Mutations in an antibody Fv modelled against a ThiS family protein

The target was a ThiS family protein from Eubacteriales, possibly a single domain of it. The site spanned strand residues including Y7, L49 and L76, loop residues including G8, G54, I55, S56 and V78, and neighbouring helices. All structures were computed, and every change in binding reflects a structure prediction model's assessment of the interface rather than a measurement.

Target sequence: MSKIFYYGALREITGRKEEVFDIHDVKGCLASIRVKYGRLAYKEARRSLITLNGISIVSLDNYRTKVKPEDEVRFLTVCGGG

Starting Fv: VH: QVQLQESGPGLVKPSETLSLTCTVSGGSISSGHLFWGWIRQPPGKGLEWIGSIFGTRYPFYNPSLKSRVTISVDTSKNQFSLKMNSMTAADTAVYYCARDIDYKDSSGHFMLLFAFGYWGQGTLVTVSS VL: QSALTQPPSVSGAPGQRVAISCTGSSASIDSGNYVHWYQQLPRTAPKLLIYGNSNRPSGVPDRFSGSQSGTSASLVITGLQPEDEADYFCQSLDDIFVEVVFGTGTKVTVL

Predicted starting complex, target first:
């Protein structure tokens, strides 16, 4: 199980700072978010800067980036003060 | 060796829009994995983060300023810019552009630490009533 | 918006040890966000002094050290020298929003 951390608007939508999912890549993480929290959460997650263990997935394999047990996936959502 | 240089007007009238540009030399803004920021400092006061952009697509803004701030990137000119609407006397400050530190983990991937390792010299912007 | 709290000033004689505290909240320092420190000499841009709680960039003397525990971080300067007279700022991330937050700043005076 991998840890997922929510920031900004995603924290508000999910009502959580963090949770665990059984996932194998970032695309699977996005799918799990969509199933659990719906379309609005999915859209916010896709707009987020996503990191794996502190490393931006842009430097990895983007949504195809593999996720291992004990990995930490962070959704750094743009500032939602608007 | 990366260098950053702010440019723009030193004087802005109240209610007008500030436009500043940061020109990057000795490195490429199009690398796509870097965090580019604007920070200001009122005379005799502390540092205030205005906002940052990761790559070209992920802007993050100070919640108290976000309604009037836009940060953008021009990769063809190797520049990033700050636009701040509705300036007031309270916005008088030295404005700095900055870039995150180059930090790689043990596997050679860039870590995003939100630490500013490279700074411009700063430019004073005065809002004159 | 919310700044990290630092003492306004600290002082010491040459050769002495000074420490600067940086206090945040559970949404910043205590949530595992890194703390960074900047030195600002008069009329110059800030310079990164410590990153990732305790790491020194190349060229920063080992008399500067950083640490973090709970909602607090500390910068320690040992063997204080006249050129250390400057303003010092801590910085972290507030993760309620993705917000870079600076400390209120500390003036170090060398007596």
């Amino acid at each position: 199980m991998s840890k997922i951390f929510y920031y900004g608007a995603l924290r508000e939508i999910t009502g959580r700072k963090e949770e665990v999912f059984d996932i194998h890549d970032v695309k699977g993480c996005l799918a799990s978010i969509r199933v659990k929290y719906g379309r609005l959460a999915y859209k916010e997650a896709r707009r987020s800067l996503i990191t794996l263990n502190g490393i931006s997935i842009v430097s990895l394999d983007n949504y195809r980036t593999k996720v291992k047990p004990e990995d930490e996936v962070r959704f750094l959502t743009v500032c939602g003060g608007g | 060796q990366v260098q950053l240089q702010e440019s723009g007007p030193g004087l802005v009238k109240p209610s007008e829009t500030l436009s500043l540009t940061c020109t990057v030399s000795g490195g490429s803004i199009s690398s796509g994995h870097l965090f580019w920021g604007w920070i200001r400092q009122p005379p005799g006061k502390g540092l205030e983060w205005i906002g940052s952009i990761f790559g070209t697509r992920y802007p993050f803004y100070n919640p108290s300023l976000k309604s009037r701030v836009t940060i953008s990137v021009d990769t063809s000119k190797n520049q990033f810019s700050l636009k701040m609407n509705s300036m007031t006397a309270a916005d008088t400050a030295v404005y700095y552009c900055a870039r995150d530190i180059d930090y790689k983990d043990s596997s050679g991937h860039f870590m995003l630490l939100f630490a500013f390792g490279y700074w411009g010299q700063g430019t004073l912007v005065t809002v004159s009533s | 918006q919310s700044a990290l709290t630092q003492p306004p000033s600290v002082s010491g004689a040459p050769g002495q040890r000074v420490a600067i505290s940086c206090t945040g909240s559970s949404a910043s320092i205590d949530s595992g966000n890194y703390v960074h420190w900047y030195q600002q000499l008069p009329r110059t841009a800030p310079k990164l002094l410590i990153y990732g709680n305790s790491n020194r960039p190349s060229g920063v003397p080992d008399r500067f050290s950083g640490s973090q525990s709970g909602t607090s971080a500390s910068l320690v300067i040992t063997g204080l020298q006249p050129e250390d007279e400057a303003d010092y700022f801590c910085q972290s991330l507030d993760d309620i929003f993705v917000e870079v937050v600076f400390g209120t700043g500390t003036k170090v005076t060398v007596l």

Numbering is sequential along each chain. Antibody residues are labelled heavy or light, and the residues they contact belong to the target. Each mutant was built on the running best, initially the starting Fv.

The first mutant combined heavy L112A with light S31N. Heavy L112, in CDR-H3, had formed a backbone hydrogen bond with target G54, while light S31 only grazed K17. In simulations of the complex, the mutant bound far less favorably than the running best, and no reliable pose emerged. Alanine can make the same backbone bond, so the leucine side chain may have helped position the loop, although the light mutation could also have contributed.

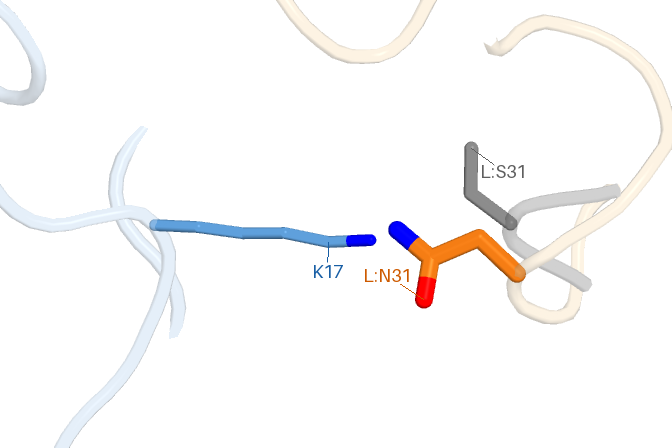
Light S31N near target K17, laid onto the earlier pose, with the old side chain gray, the new one orange and target residues blue. Throughout, dashed lines are the polar contacts of just the one model drawn; only those that persist from model to model count as bonds in the text.

In heavy Y61Q/M111L, the original tyrosine had brushed target C79 and the methionine had rested against G54 and I55. The model indicated tighter binding, and this became the running best. Heavy Q61 packed against C79 and heavy L111 kept the G54 contact. Light D95 also gained a salt bridge to K17, and light F97 settled against G8. These distant gains suggest that the Fv sat slightly differently, though neither mutation could be credited alone.

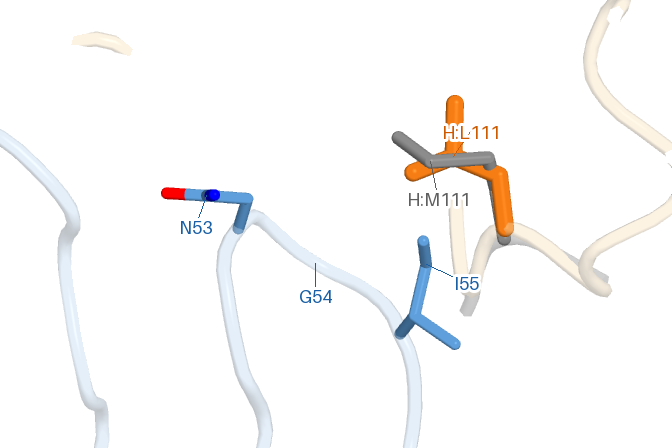
Heavy M111L with target N53, G54 and I55.

Heavy Y58W/L111F replaced the CDR-H2 tyrosine lying on target S48, L49 and V78 and the leucine lying on G54. Set against the running best, its predicted binding was inferior. Heavy W58 kept those contacts and added V58, while heavy F111 still met G54. The contacts did not explain the loss, but extra bulk evidently offered no advantage in this pair.

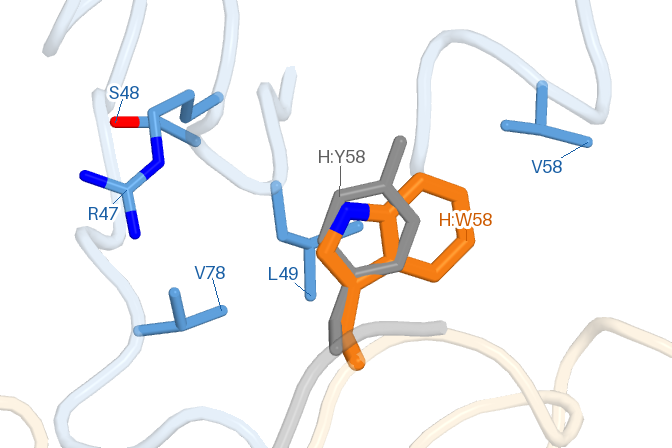
Heavy Y58W with target R47, S48, L49, V58 and V78.

Heavy P59M/L111Q changed that leucine along with a proline that packed on target V78 and bonded, backbone to backbone, with C79. The simulated complex was less favorable than the running best. Heavy M59 only skimmed V78 and C79, and heavy Q111 left G54 for a marginal contact with E72. Light D95 lost its K17 salt bridge, and light I96 and F97 lost hold of G8. A polar amide may be a poor substitute for leucine against the exposed glycine backbone.

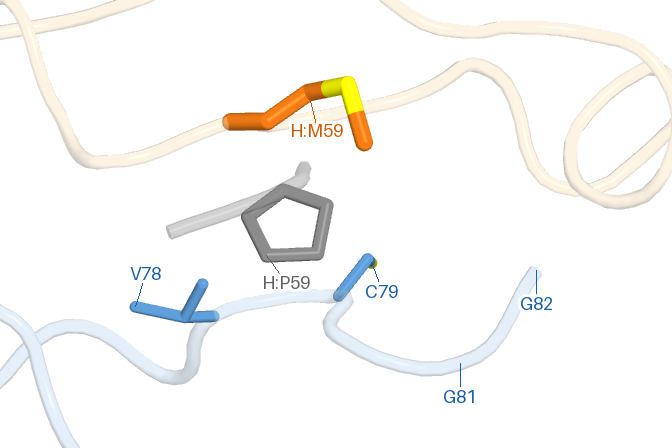
Heavy P59M with target V78, C79, G81 and G82.

Heavy D102G and light V100W altered CDR-H3 and CDR-L3 residues that had no steady contact with the target. Binding was predicted to be tighter, and both were carried forward. Neither new residue touched the target consistently, but heavy H33 now packed on V58, heavy F35 on L49 and heavy F114 on L76. The effect was probably indirect: glycine may have let the loop relax, or tryptophan may have braced nearby aromatic residues.

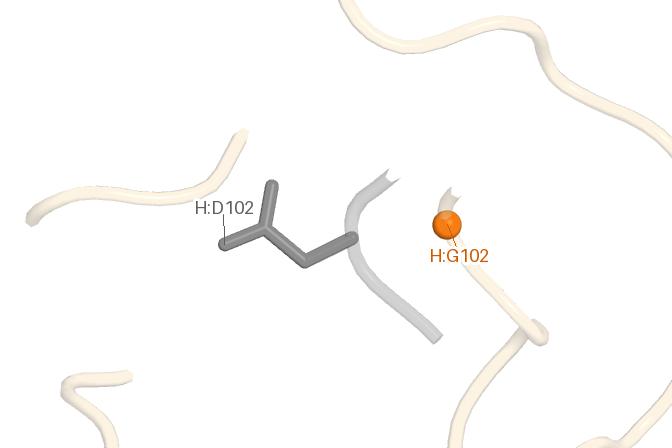
Heavy D102G, with no target residue close enough to be drawn.

Heavy F54L/L112A changed the CDR-H2 ring covering target L49 and S56 and the leucine bonded to G54. Compared with the running best, its computed binding was far inferior, with no dependable pose. L112A had now accompanied this result with different partners, which strengthened the suspicion that the leucine mattered. The contribution of F54L could not be separated.

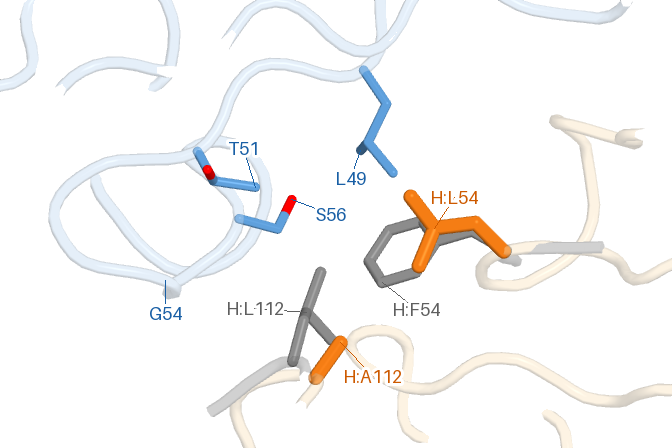
Heavy F54L/L112A laid onto the earlier pose, with target L49, T51, G54 and S56.

Heavy Y58F/F60K removed the hydroxyl from the tyrosine on target S48, L49 and V78 and replaced the phenylalanine on L49, L76 and V78. In simulations it bound far less favorably, and the model could not place it with confidence. Lysine was the likelier cause, since it would put a charge against a hydrophobic patch.

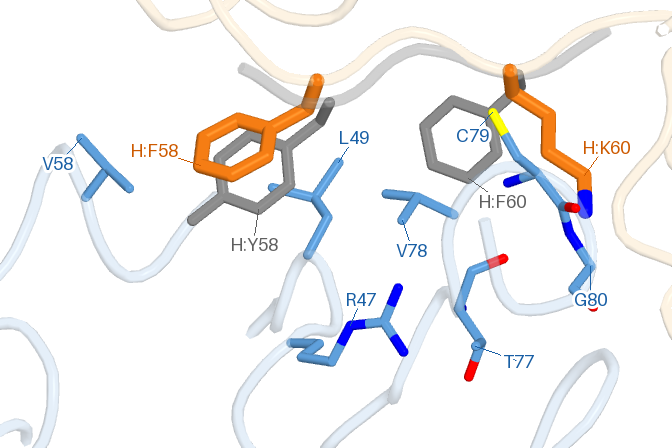
Heavy Y58F/F60K laid onto the earlier pose, with target residues including L49, V58 and V78.

Heavy F60P and light F97V changed the same heavy phenylalanine and the CDR-L3 ring resting on target G8. The prediction was for much looser binding than the running best. Heavy P60 retained only V78, and light V97 made glancing contacts with G8 and C79. Both smaller side chains probably left uncovered the surface that the rings had buried.

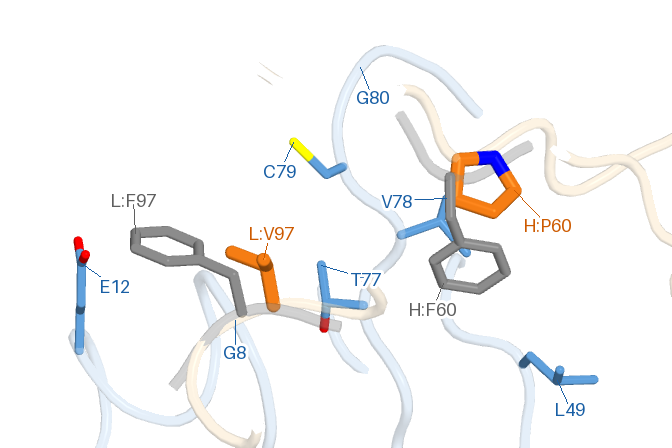
Heavy F60P and light F97V with target residues including G8, L49, V78 and C79.

Heavy Y58F/F114L paired the hydroxyl deletion with a change to the CDR-H3 ring on target L76. Against the running best, modelled binding was inferior. Heavy F58 held S48 and L49 but lost V78, and heavy L114 had no steady contact. Light L93 gained packing on Y7, apparently too little to offset the reduced coverage of the hydrophobic patch.

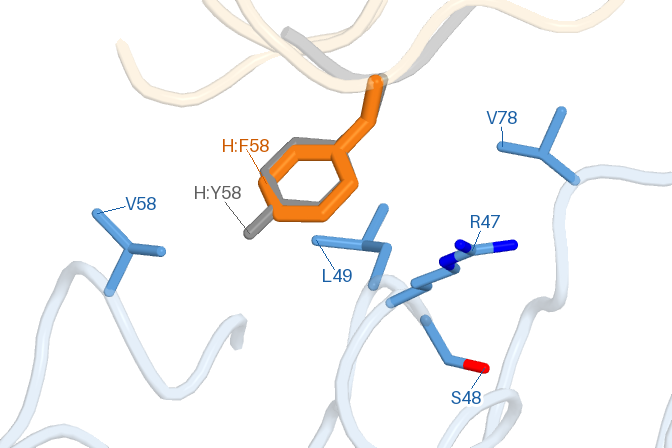
Heavy Y58F with target R47, S48, L49, V58 and V78.

The next mutant carried heavy P59T and light D95S. The proline had bonded to the backbone of target C79, while the aspartate had packed on Y7, hydrogen bonded to R11 and formed salt bridges with R11 and K17. In simulations it bound about as favorably as the running best, which was retained. Heavy T59 merely brushed V78, whereas light S95 kept Y7 and hydrogen bonded to R11 and the G8 backbone. Heavy D105 gained I55 and light L93 gained Y7, while heavy Y58 lost V78, heavy F60 lost L49 and light I96 lost its G8 bond. Gains and losses seemed to balance, suggesting that the salt bridges and the C79 bond were replaceable.

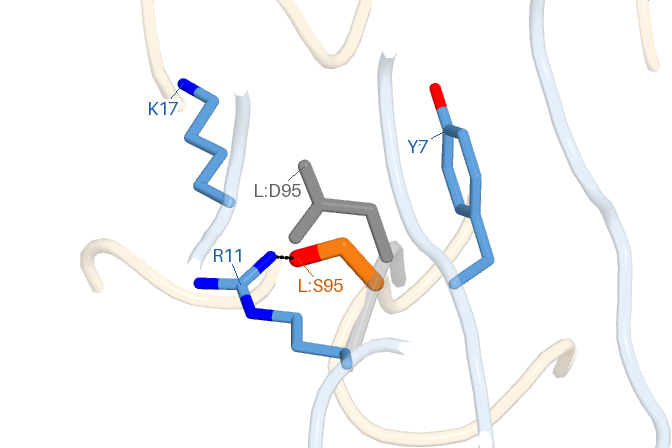
Light D95S with target Y7, R11 and K17.

Heavy F110Y and light G32K changed a ring that grazed target G54 and I55 and a CDR-L1 glycine with no steady contact. The model indicated tighter binding, making this the running best. Heavy Y110 remained peripheral, but light K32 formed a salt bridge with E72, despite lying near the like charges of K3 and R74. That ion pair was the more visible explanation, though it was not tested alone.

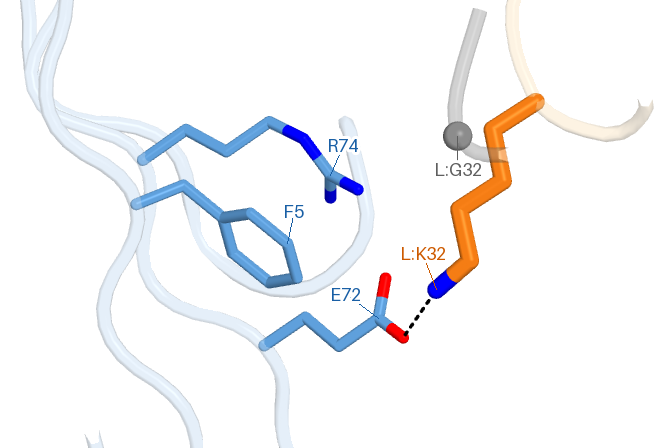
Light G32K with target F5, E72 and R74.

Heavy F54M and light V98L replaced the ring on target L49 and S56 and the valine on Y7 and L76. Set against the running best, predicted binding was far inferior. Heavy M54 kept L49 but lost S56. Light L98 added T77, while its neighbour, light F97, came away from G8. Methionine may have lacked the ring's breadth, and the longer leucine may have displaced CDR-L3.

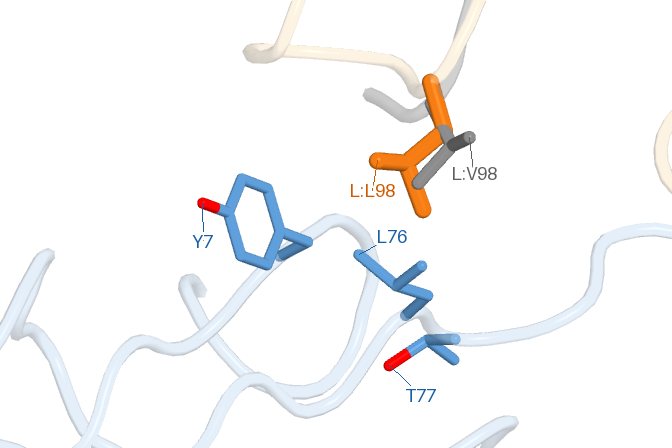
Light V98L with target Y7, L76 and T77.

Heavy Y58F/L112G revisited the tyrosine on target S48, L49 and V78 and the leucine bonded to G54. The simulated complex was far less favorable and had no reliable pose. Because Y58F had allowed a pose when paired with F114L, suspicion fell mainly on glycine, which removes the side chain and loosens the backbone.

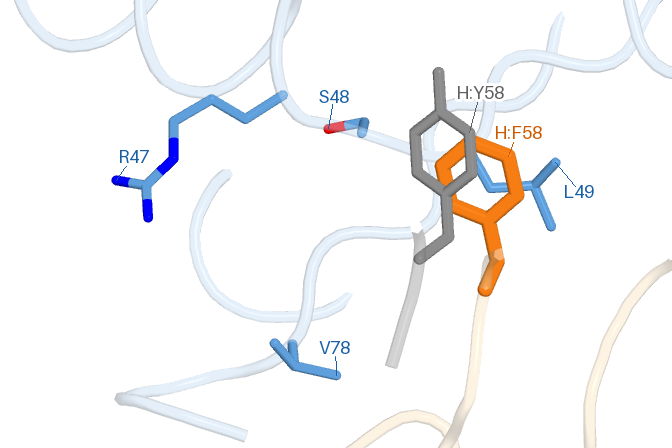
Heavy Y58F with target R47, S48, L49 and V78.

Heavy F54E/L112F put an acid in place of the ring on target L49 and S56, and a ring in place of the leucine at G54. Binding was predicted to be much looser, again without a trustworthy pose. Burying glutamate against L49 would be costly, and phenylalanine may not have fitted where leucine did. Either could account for the result.

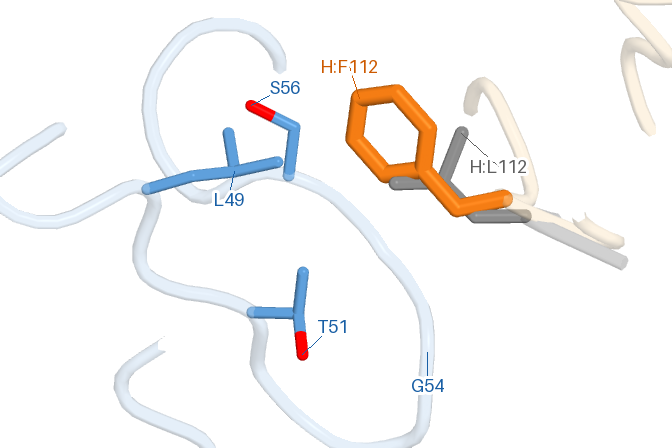
Heavy L112F with target L49, T51, G54 and S56.

Heavy L111M and light W100V restored starting residues, replacing the leucine on target G54 and the tryptophan that had no steady contact. Compared with the running best, computed binding was far inferior. Heavy M111 only skimmed N53, G54 and I55, and light V100 stayed clear of the target. Heavy F35 lost L49 and heavy F114 lost L76. These contacts had arrived with the tryptophan and now vanished although heavy G102 remained, which points to a supporting role for light W100.

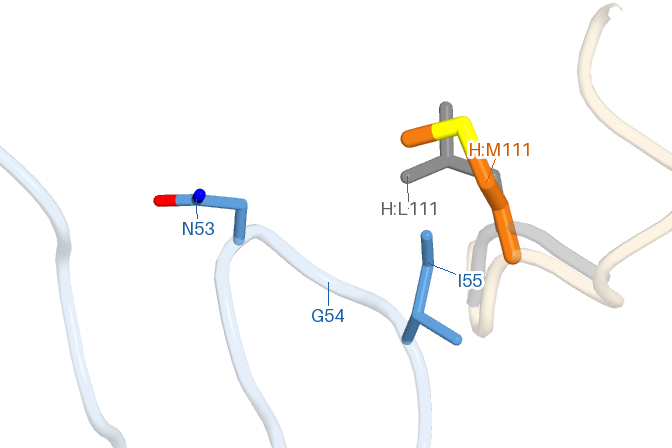
Heavy L111M with target N53, G54 and I55.

Heavy F35S/F60Y changed the CDR-H1 ring on target L49 and the CDR-H2 ring on L49, L76 and V78. In simulations it bound far less favorably than the running best. Heavy S35 made no steady contact. Heavy Y60 kept V78 and hydrogen bonded to the L76 backbone, but no longer packed on L49 or L76. Heavy Y58 also lost V78, and light F97 lost G8. The new polar bond apparently could not repay the lost hydrophobic packing.

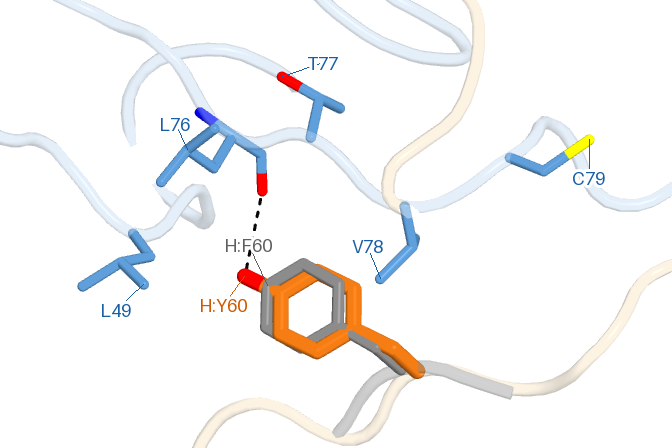
Heavy F60Y with target L49, L76, T77, V78 and C79.

The overall best design carried heavy Y61Q/D102G/F110Y/M111L and light G32K/V100W. It was predicted to bind far better than the starting Fv, with a confidently modelled interface.

Final Fv: VH: QVQLQESGPGLVKPSETLSLTCTVSGGSISSGHLFWGWIRQPPGKGLEWIGSIFGTRYPFQNPSLKSRVTISVDTSKNQFSLKMNSMTAADTAVYYCARDIGYKDSSGHYLLLFAFGYWGQGTLVTVSS VL: QSALTQPPSVSGAPGQRVAISCTGSSASIDSKNYVHWYQQLPRTAPKLLIYGNSNRPSGVPDRFSGSQSGTSASLVITGLQPEDEADYFCQSLDDIFVEWVFGTGTKVTVL

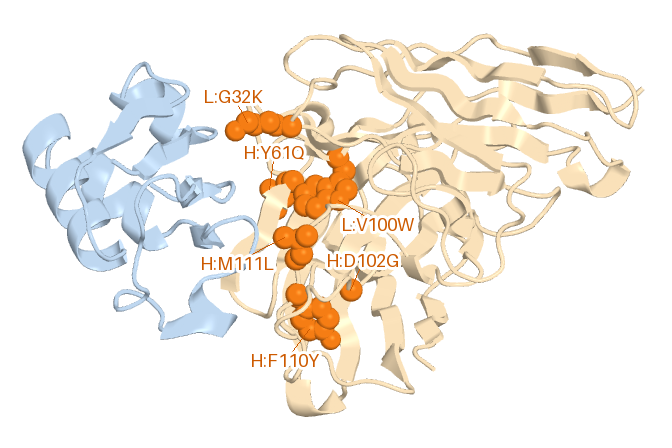
The final complex, with the target pale blue, the Fv pale orange and side chains that differ from the start shown as orange spheres.

Taken together, the predictions favored aromatic cover over target L49, L76 and V78, supplied by heavy F35, F54, Y58, F60 and F114. Along the G54 loop they favored leucines at heavy 111 and 112, with heavy H109 against I55 and L60. Around Y7 and G8 they favored an aromatic ring at light 97 and a compact valine at light 98, with tryptophan at light 100 as probable indirect support. At the polar rim, lysine at light 32 suited E72, while light 95 accommodated aspartate or serine beside R11. Since mutations were always paired, these preferences remain inferences. The predictions argued against shrinking the central rings, placing charged or polar groups on the hydrophobic patch, replacing heavy L112, and adding bulk simply to reach further residues.